The starting design is a 77-residue helical minibinder that rests its first and third helices against the target, a DUF5615 domain-containing protein from an Acidimicrobiales bacterium.

Target: MRWLLDEMLPRAAVDALNDRGHEAVSAVGIDMRGASDDTVYATAVEQSRIVVTEDEDDFERVLMQAFAAGGPVVPIVVVRKARFGRGGSMPYRLAEALDRWSVENPEPFVGAHYLRGAE

Starting design: HLSKAEILYRRMKELIKTYIKKMPNNKETLLEFLKENDELNKIEDDDEKFDELKKFLKKFFKTTRPFQEEYDELKSQ

The binder's first helix lies by the target's Phe67, Phe109 and Val110. Its third runs from the target's Ala68, past Met64, Glu60 and Glu56, to the strand carrying His113 and Tyr114. All structures and outcomes here are computed predictions, not laboratory measurements. Each trial mutates the template, meaning the best design so far, and is compared with it.

## Trial 1

The binder's Arg11 hydrogen-bonds to the backbone of target Phe67 and Gly71 and touches Gly70. What happens on changing arginine 11 to tryptophan?

Prediction: The modelled interaction gets much weaker, and the binder has no reliable placement. A rigid ring probably cannot reproduce arginine's backbone bonds.

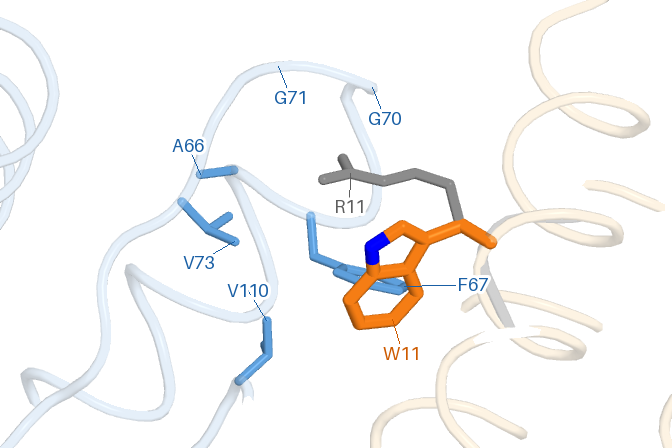
Arginine 11 to tryptophan, overlaid on the template's pose near Phe67 and Gly71, with the old side chain gray, the new orange and target residues blue. Here and below, any dashes link polar atoms that lie close in one sampled model; the discussion ignores those that don't recur across predictions.

## Trial 2

Binder Leu8 contacts target Phe67 and Ala68, while Lys22 contacts target Phe109. How do leucine 8 to valine and lysine 22 to isoleucine fare?

Prediction: The pair is predicted to diminish binding. Ile22 keeps its contact, but Val8 loses Phe67. Valine may be too short, though neither mutation is isolated.

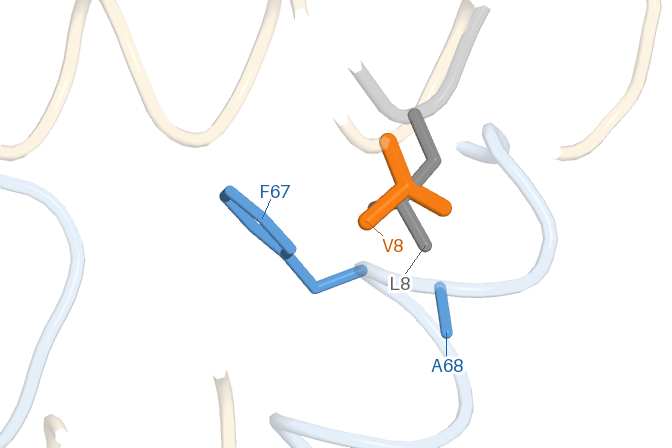
Leucine 8 to valine beside Phe67 and Ala68.

## Trial 3

What about arginine 11 to proline, replacing the side chain that bonds to the target's Phe67 and Gly71 backbone?

Prediction: Modelled binding falls sharply, leaving the pose uncertain. Proline donates no hydrogen bonds and may also distort the helix.

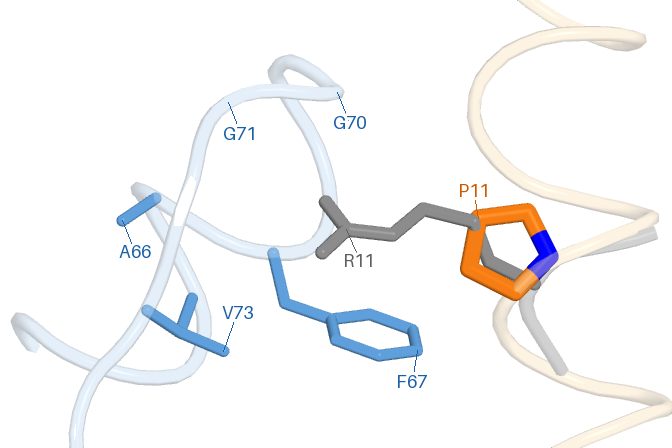
Arginine 11 to proline, overlaid on the template's pose near Phe67 and Gly71.

## Trial 4

Binder Phe61 nestles against target Glu60, Leu63, Met64 and Gly111. Binder Arg65 forms salt bridges with target Glu56, Asp57 and Glu60. What follows from phenylalanine 61 to methionine with arginine 65 to lysine?

Prediction: The modelled interaction gets weaker. Met61 retains only Met64, and Lys65 gains target Tyr114 but loses the Asp57 bridge. Either thinner packing or less charge pairing could be responsible.

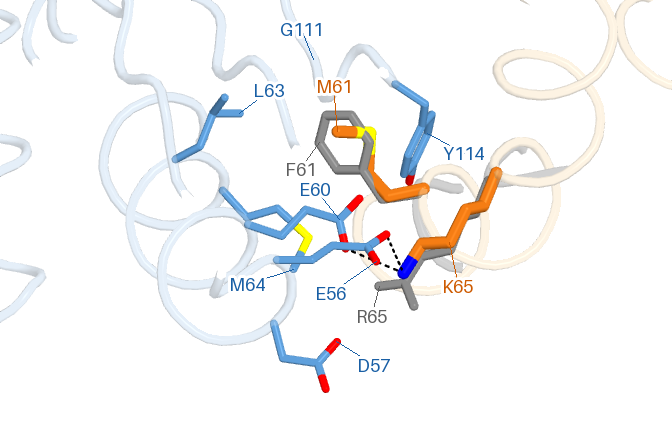
Phenylalanine 61 to methionine and arginine 65 to lysine near Asp57, Glu60 and Met64.

## Trial 5

Binder Phe61 covers the patch around target Leu63, and Glu69 touches target Tyr114 near the like-charged Glu56. What do phenylalanine 61 to valine and glutamate 69 to leucine do?

Prediction: They are predicted to diminish binding. Leu69 removes the like charge, but Val61 misses Leu63 and Gly111, and the binder's first helix loses contact with target Val110. The lost packing may outweigh any electrostatic relief.

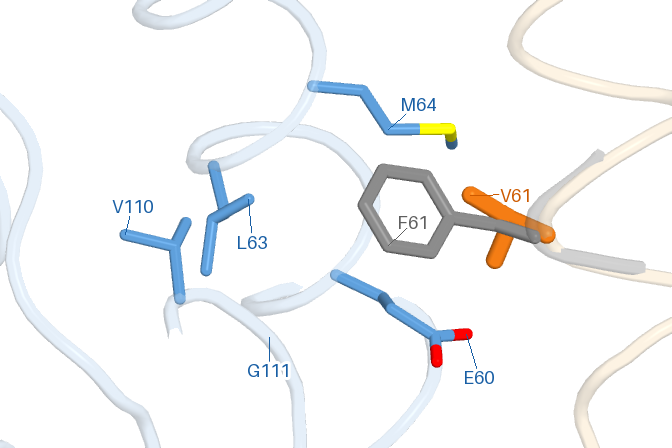
Phenylalanine 61 to valine near Glu60, Leu63 and Met64.

## Trial 6

Binder Leu15 sits against target Phe67 and Val110, and Glu73 against target Arg116. How does leucine 15 to tryptophan with glutamate 73 to alanine compare?

Prediction: The modelled interaction weakens. Trp15 adds target Leu63 and Gly111, but binder Tyr19 loses its hydrogen bond to Val110, and Ala73 only grazes Arg116. The larger ring may crowd its neighbors, although either mutation could contribute.

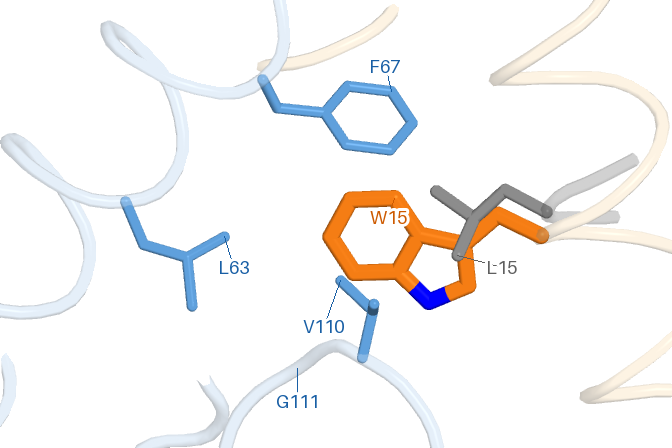
Leucine 15 to tryptophan among Leu63, Phe67 and Val110.

## Trial 7

Binder Arg65 pairs with the target's acidic cluster, and Glu73 touches target Arg116. What comes of arginine 65 to glycine with glutamate 73 to lysine?

Prediction: Binding is predicted to diminish greatly. Gly65 makes no salt bridges, while Lys73 still touches Arg116. The missing bridges are a likely cause.

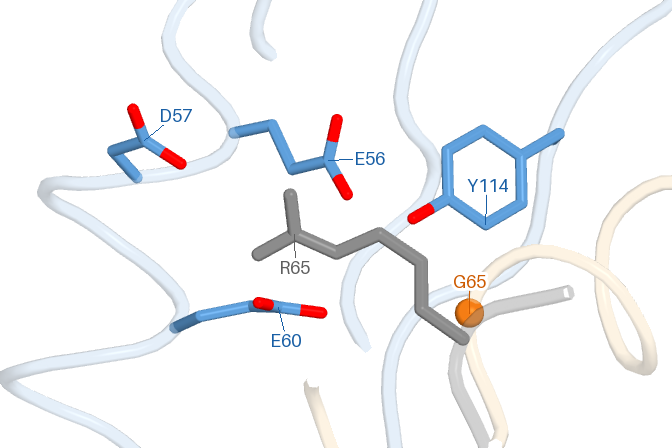
Arginine 65 to glycine beside Glu56, Asp57 and Glu60.

## Trial 8

What if arginine 65 to alanine alone replaces the partner of target Glu56, Asp57 and Glu60?

Prediction: The modelled interaction gets far weaker. Ala65 touches only target Tyr114, and binder Asp72 loses its hold on that residue. Alanine suits helices, so the loss of charge and reach probably matters more than helix stability.

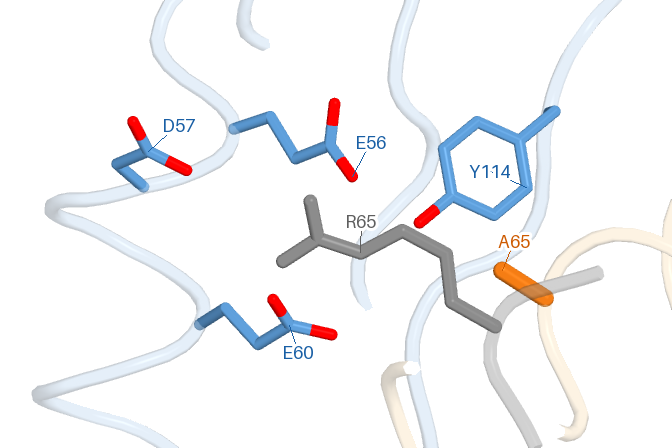
Arginine 65 to alanine near Glu56, Glu60 and Tyr114.

## Trial 9

How does arginine 65 to tyrosine fare at the same salt-bridged site?

Prediction: Modelled binding drops steeply, and no dependable pose emerges. Bulk and a hydroxyl apparently cannot replace positive charge.

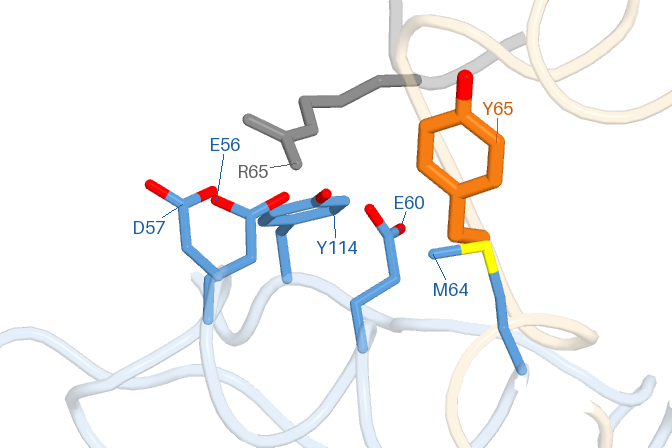
Arginine 65 to tyrosine, overlaid on the template's pose near Glu56, Asp57 and Glu60.

## Trial 10

Binder Leu15 lies against target Phe67 and Val110. What is the effect of leucine 15 to lysine?

Prediction: It is predicted to diminish binding severely. Lys15 keeps Phe67 and hydrogen-bonds to the Val110 backbone, while binder Tyr19 loses its own bond there. Burying a charge among nonpolar side chains is probably costly.

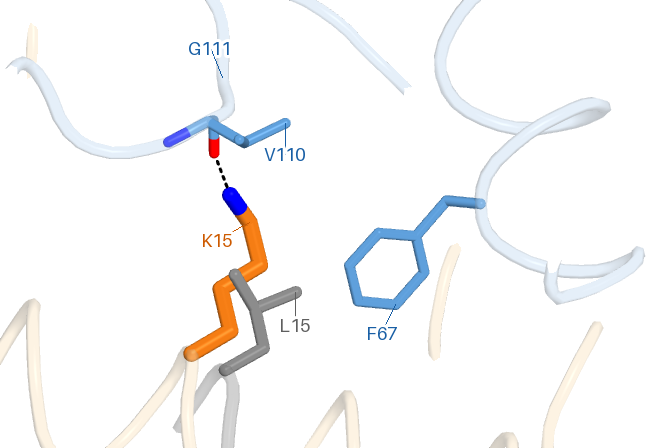
Leucine 15 to lysine beside Phe67 and Val110.

## Trial 11

Binder Arg11 reaches the target's backbone at Phe67 and Gly71. What does arginine 11 to isoleucine do?

Prediction: The modelled interaction is much weaker and the placement unreliable. This suggests the site needs a long hydrogen-bond donor, which isoleucine is not.

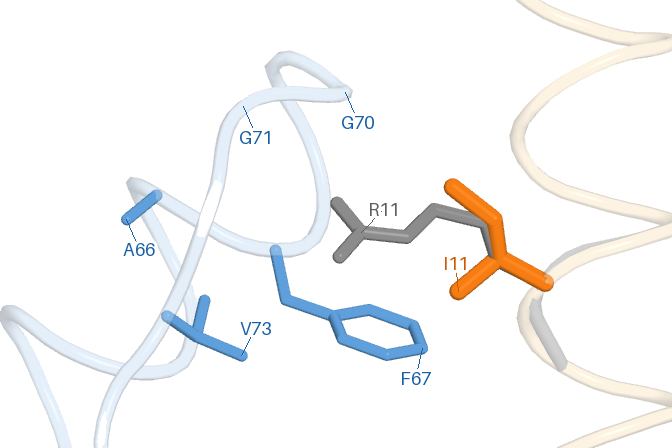
Arginine 11 to isoleucine, overlaid on the template's pose near Phe67 and Gly71.

## Trial 12

Binder Glu69 lies on target Tyr114 near Glu56, and binder Asp72 hydrogen-bonds to target His113 and the Tyr114 backbone. What happens with glutamate 69 to lysine and aspartate 72 to serine?

Prediction: The pair is predicted to boost binding, and both mutations enter the template. Lys69 stays on Tyr114, and Ser72 keeps the backbone bond while giving up His113. Less negative charge near an acidic surface may explain the gain, but neither mutation can be credited alone.

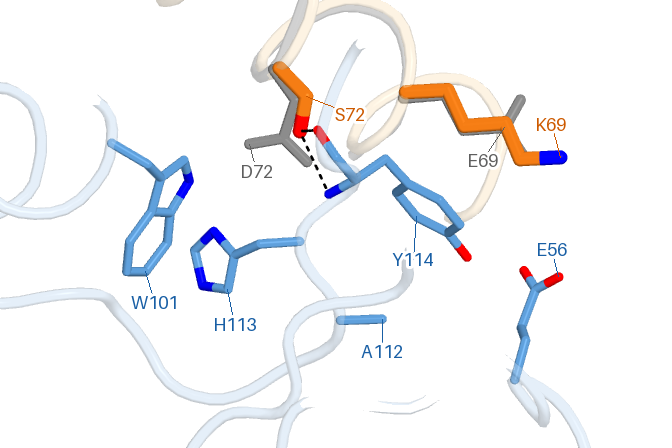
Glutamate 69 to lysine and aspartate 72 to serine near Glu56, His113 and Tyr114.

## Trial 13

Binder Gln68 now touches target Ala112 and Tyr114, and Arg11 still bonds to the target's backbone. How do arginine 11 to phenylalanine and glutamine 68 to glutamate fare?

Prediction: The modelled interaction gets far weaker, with no trustworthy pose. Given earlier trials, losing Arg11 could suffice, so the effect of Glu68 is unresolved.

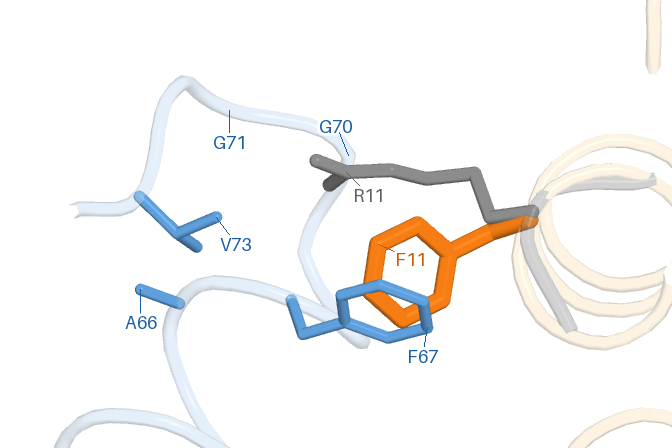
Arginine 11 to phenylalanine, overlaid on the template's pose near Phe67 and Gly71.

## Trial 14

What does glutamine 68 to methionine do to the contact with target Ala112 and Tyr114?

Prediction: The modelled interaction gets stronger, and Met68 joins the template. It contacts target Phe109, His113 and Tyr114, whose rings plausibly suit a flexible, nonpolar chain better than an amide.

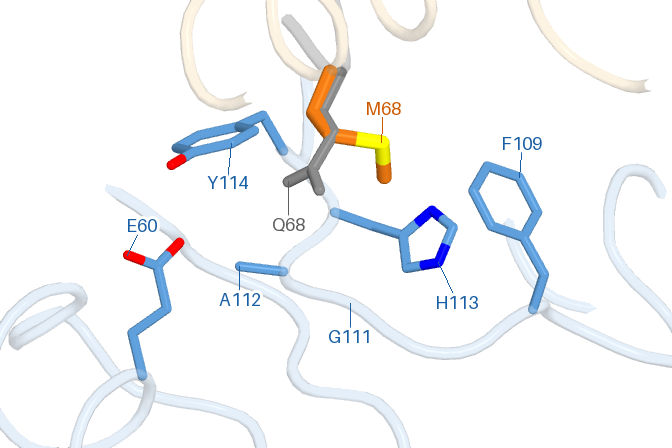
Glutamine 68 to methionine among Phe109, His113 and Tyr114.

## Trial 15

Binder Tyr19 leans on target Phe109 and hydrogen-bonds to the Val110 backbone. What follows from tyrosine 19 to aspartate?

Prediction: Binding is predicted to diminish. Asp19 only brushes Phe109 and lacks the bond, probably because it is too short.

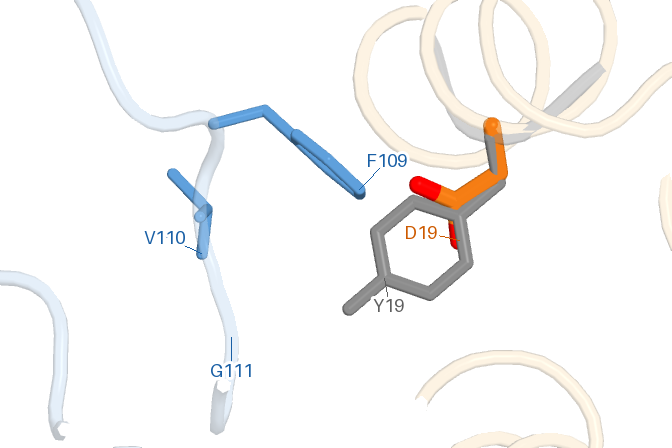
Tyrosine 19 to aspartate beside Phe109 and Val110.

## Trial 16

Binder Leu8 touches target Phe67 and Ala68, and Phe61 touches target Glu60, Leu63 and Met64. How do leucine 8 to tyrosine and phenylalanine 61 to glutamine compare?

Prediction: Modelled binding is far weaker. Tyr8 trades Phe67 for target Ala69, Gln61 contacts only target Glu60 and Arg61, and binder Met12 and Leu57 also lose Phe67. Together the mutations appear to loosen the hydrophobic center.

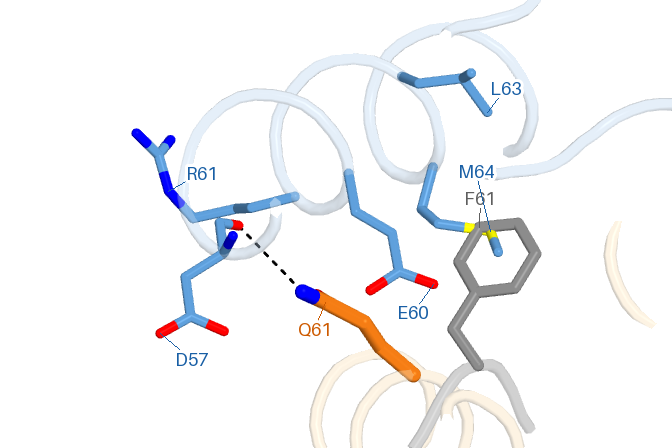
Phenylalanine 61 to glutamine near Glu60, Arg61 and Met64.

## Trial 17

Binder Met12 contacts target Phe67, and Lys75 hydrogen-bonds to the backbone of target Glu104. What about methionine 12 to isoleucine with lysine 75 to arginine?

Prediction: The modelled interaction is essentially unchanged, so the template stays. Arg75 preserves the bond, while Ile12 scarcely reaches Phe67, suggesting some tolerance there.

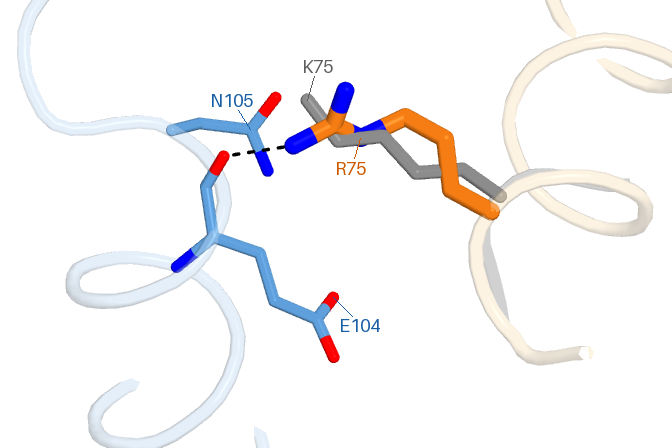
Lysine 75 to arginine beside Glu104 and Asn105.

## Trial 18

Binder Lys22 touches target Phe109, and Met68 touches target Phe109, His113 and Tyr114. What do lysine 22 to alanine and methionine 68 to arginine do?

Prediction: Predicted binding holds about level, and neither is kept. Ala22 still meets Phe109. Arg68 adds a salt bridge to target Glu60 and hydrogen bonds to Tyr114 and the Ala112 backbone. The new contacts do not explain the absence of a gain.

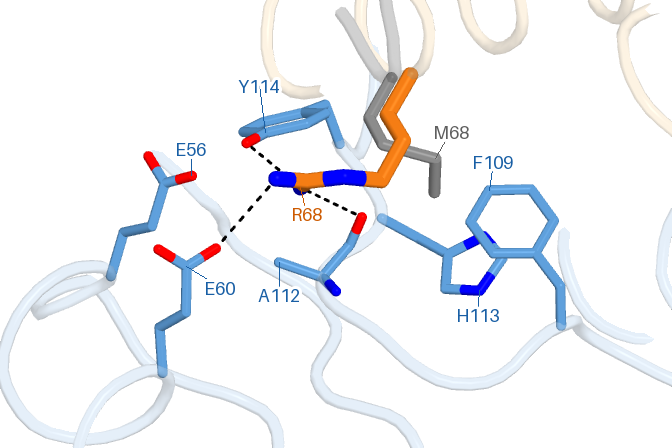
Methionine 68 to arginine near Glu60, Ala112 and Tyr114.

## Trial 19

Binder Tyr19 engages target Phe109 and Val110, and Phe50 rests on target Ala68. What results from tyrosine 19 to valine with phenylalanine 50 to arginine?

Prediction: They are predicted to diminish binding greatly. Val19 keeps Phe109 without the Val110 bond, Arg50 finds no stable partner, and nearby binder residues lose contacts with target Phe67, Ala68 and Gly70. A new salt bridge from binder Lys69 to target Glu56 apparently cannot compensate.

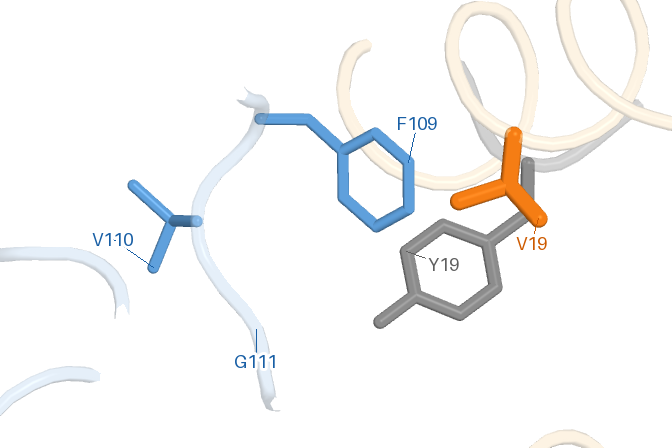
Tyrosine 19 to valine beside Phe109 and Val110.

## What the predictions favor

The best design comes from trial 14 and carries Met68, Lys69 and Ser72. Its interface is modelled with confidence, and its predicted binding is far stronger than the starting design's.

Final design: HLSKAEILYRRMKELIKTYIKKMPNNKETLLEFLKENDELNKIEDDDEKFDELKKFLKKFFKTTRPFMKEYSELKSQ

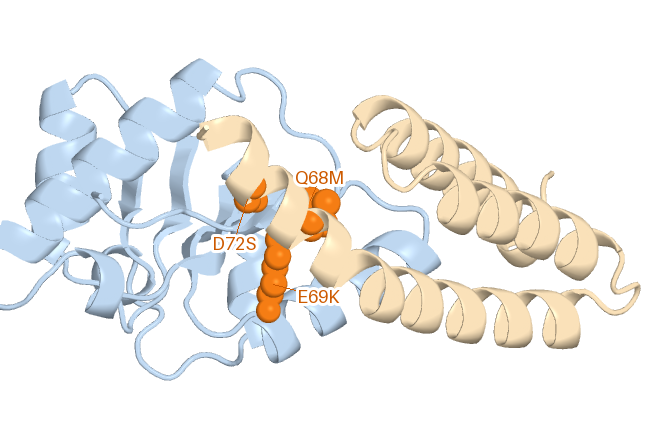
The final complex, target pale blue and binder pale orange, with side chains changed from the start as orange spheres.

The predictions favor arginines at binder positions 11 and 65, the first bonding to the target's Phe67 and Gly71 backbone, the second pairing with its Glu56, Asp57 and Glu60. Between them, the target's Leu63, Met64, Phe67 and Val110 suit well-fitted nonpolar side chains: binder Leu15 and, on evidence from paired mutations, Leu8 and Phe61. Binder Tyr19 supplies both a ring and a backbone hydrogen bond.

Along the target's Tyr114 strand, the predictions favor a long side chain such as methionine at binder position 68, and lysine at 69 together with serine at 72. They disfavor replacing either anchoring arginine, placing a charge at position 15, shortening Tyr19, or making Phe61 smaller or polar.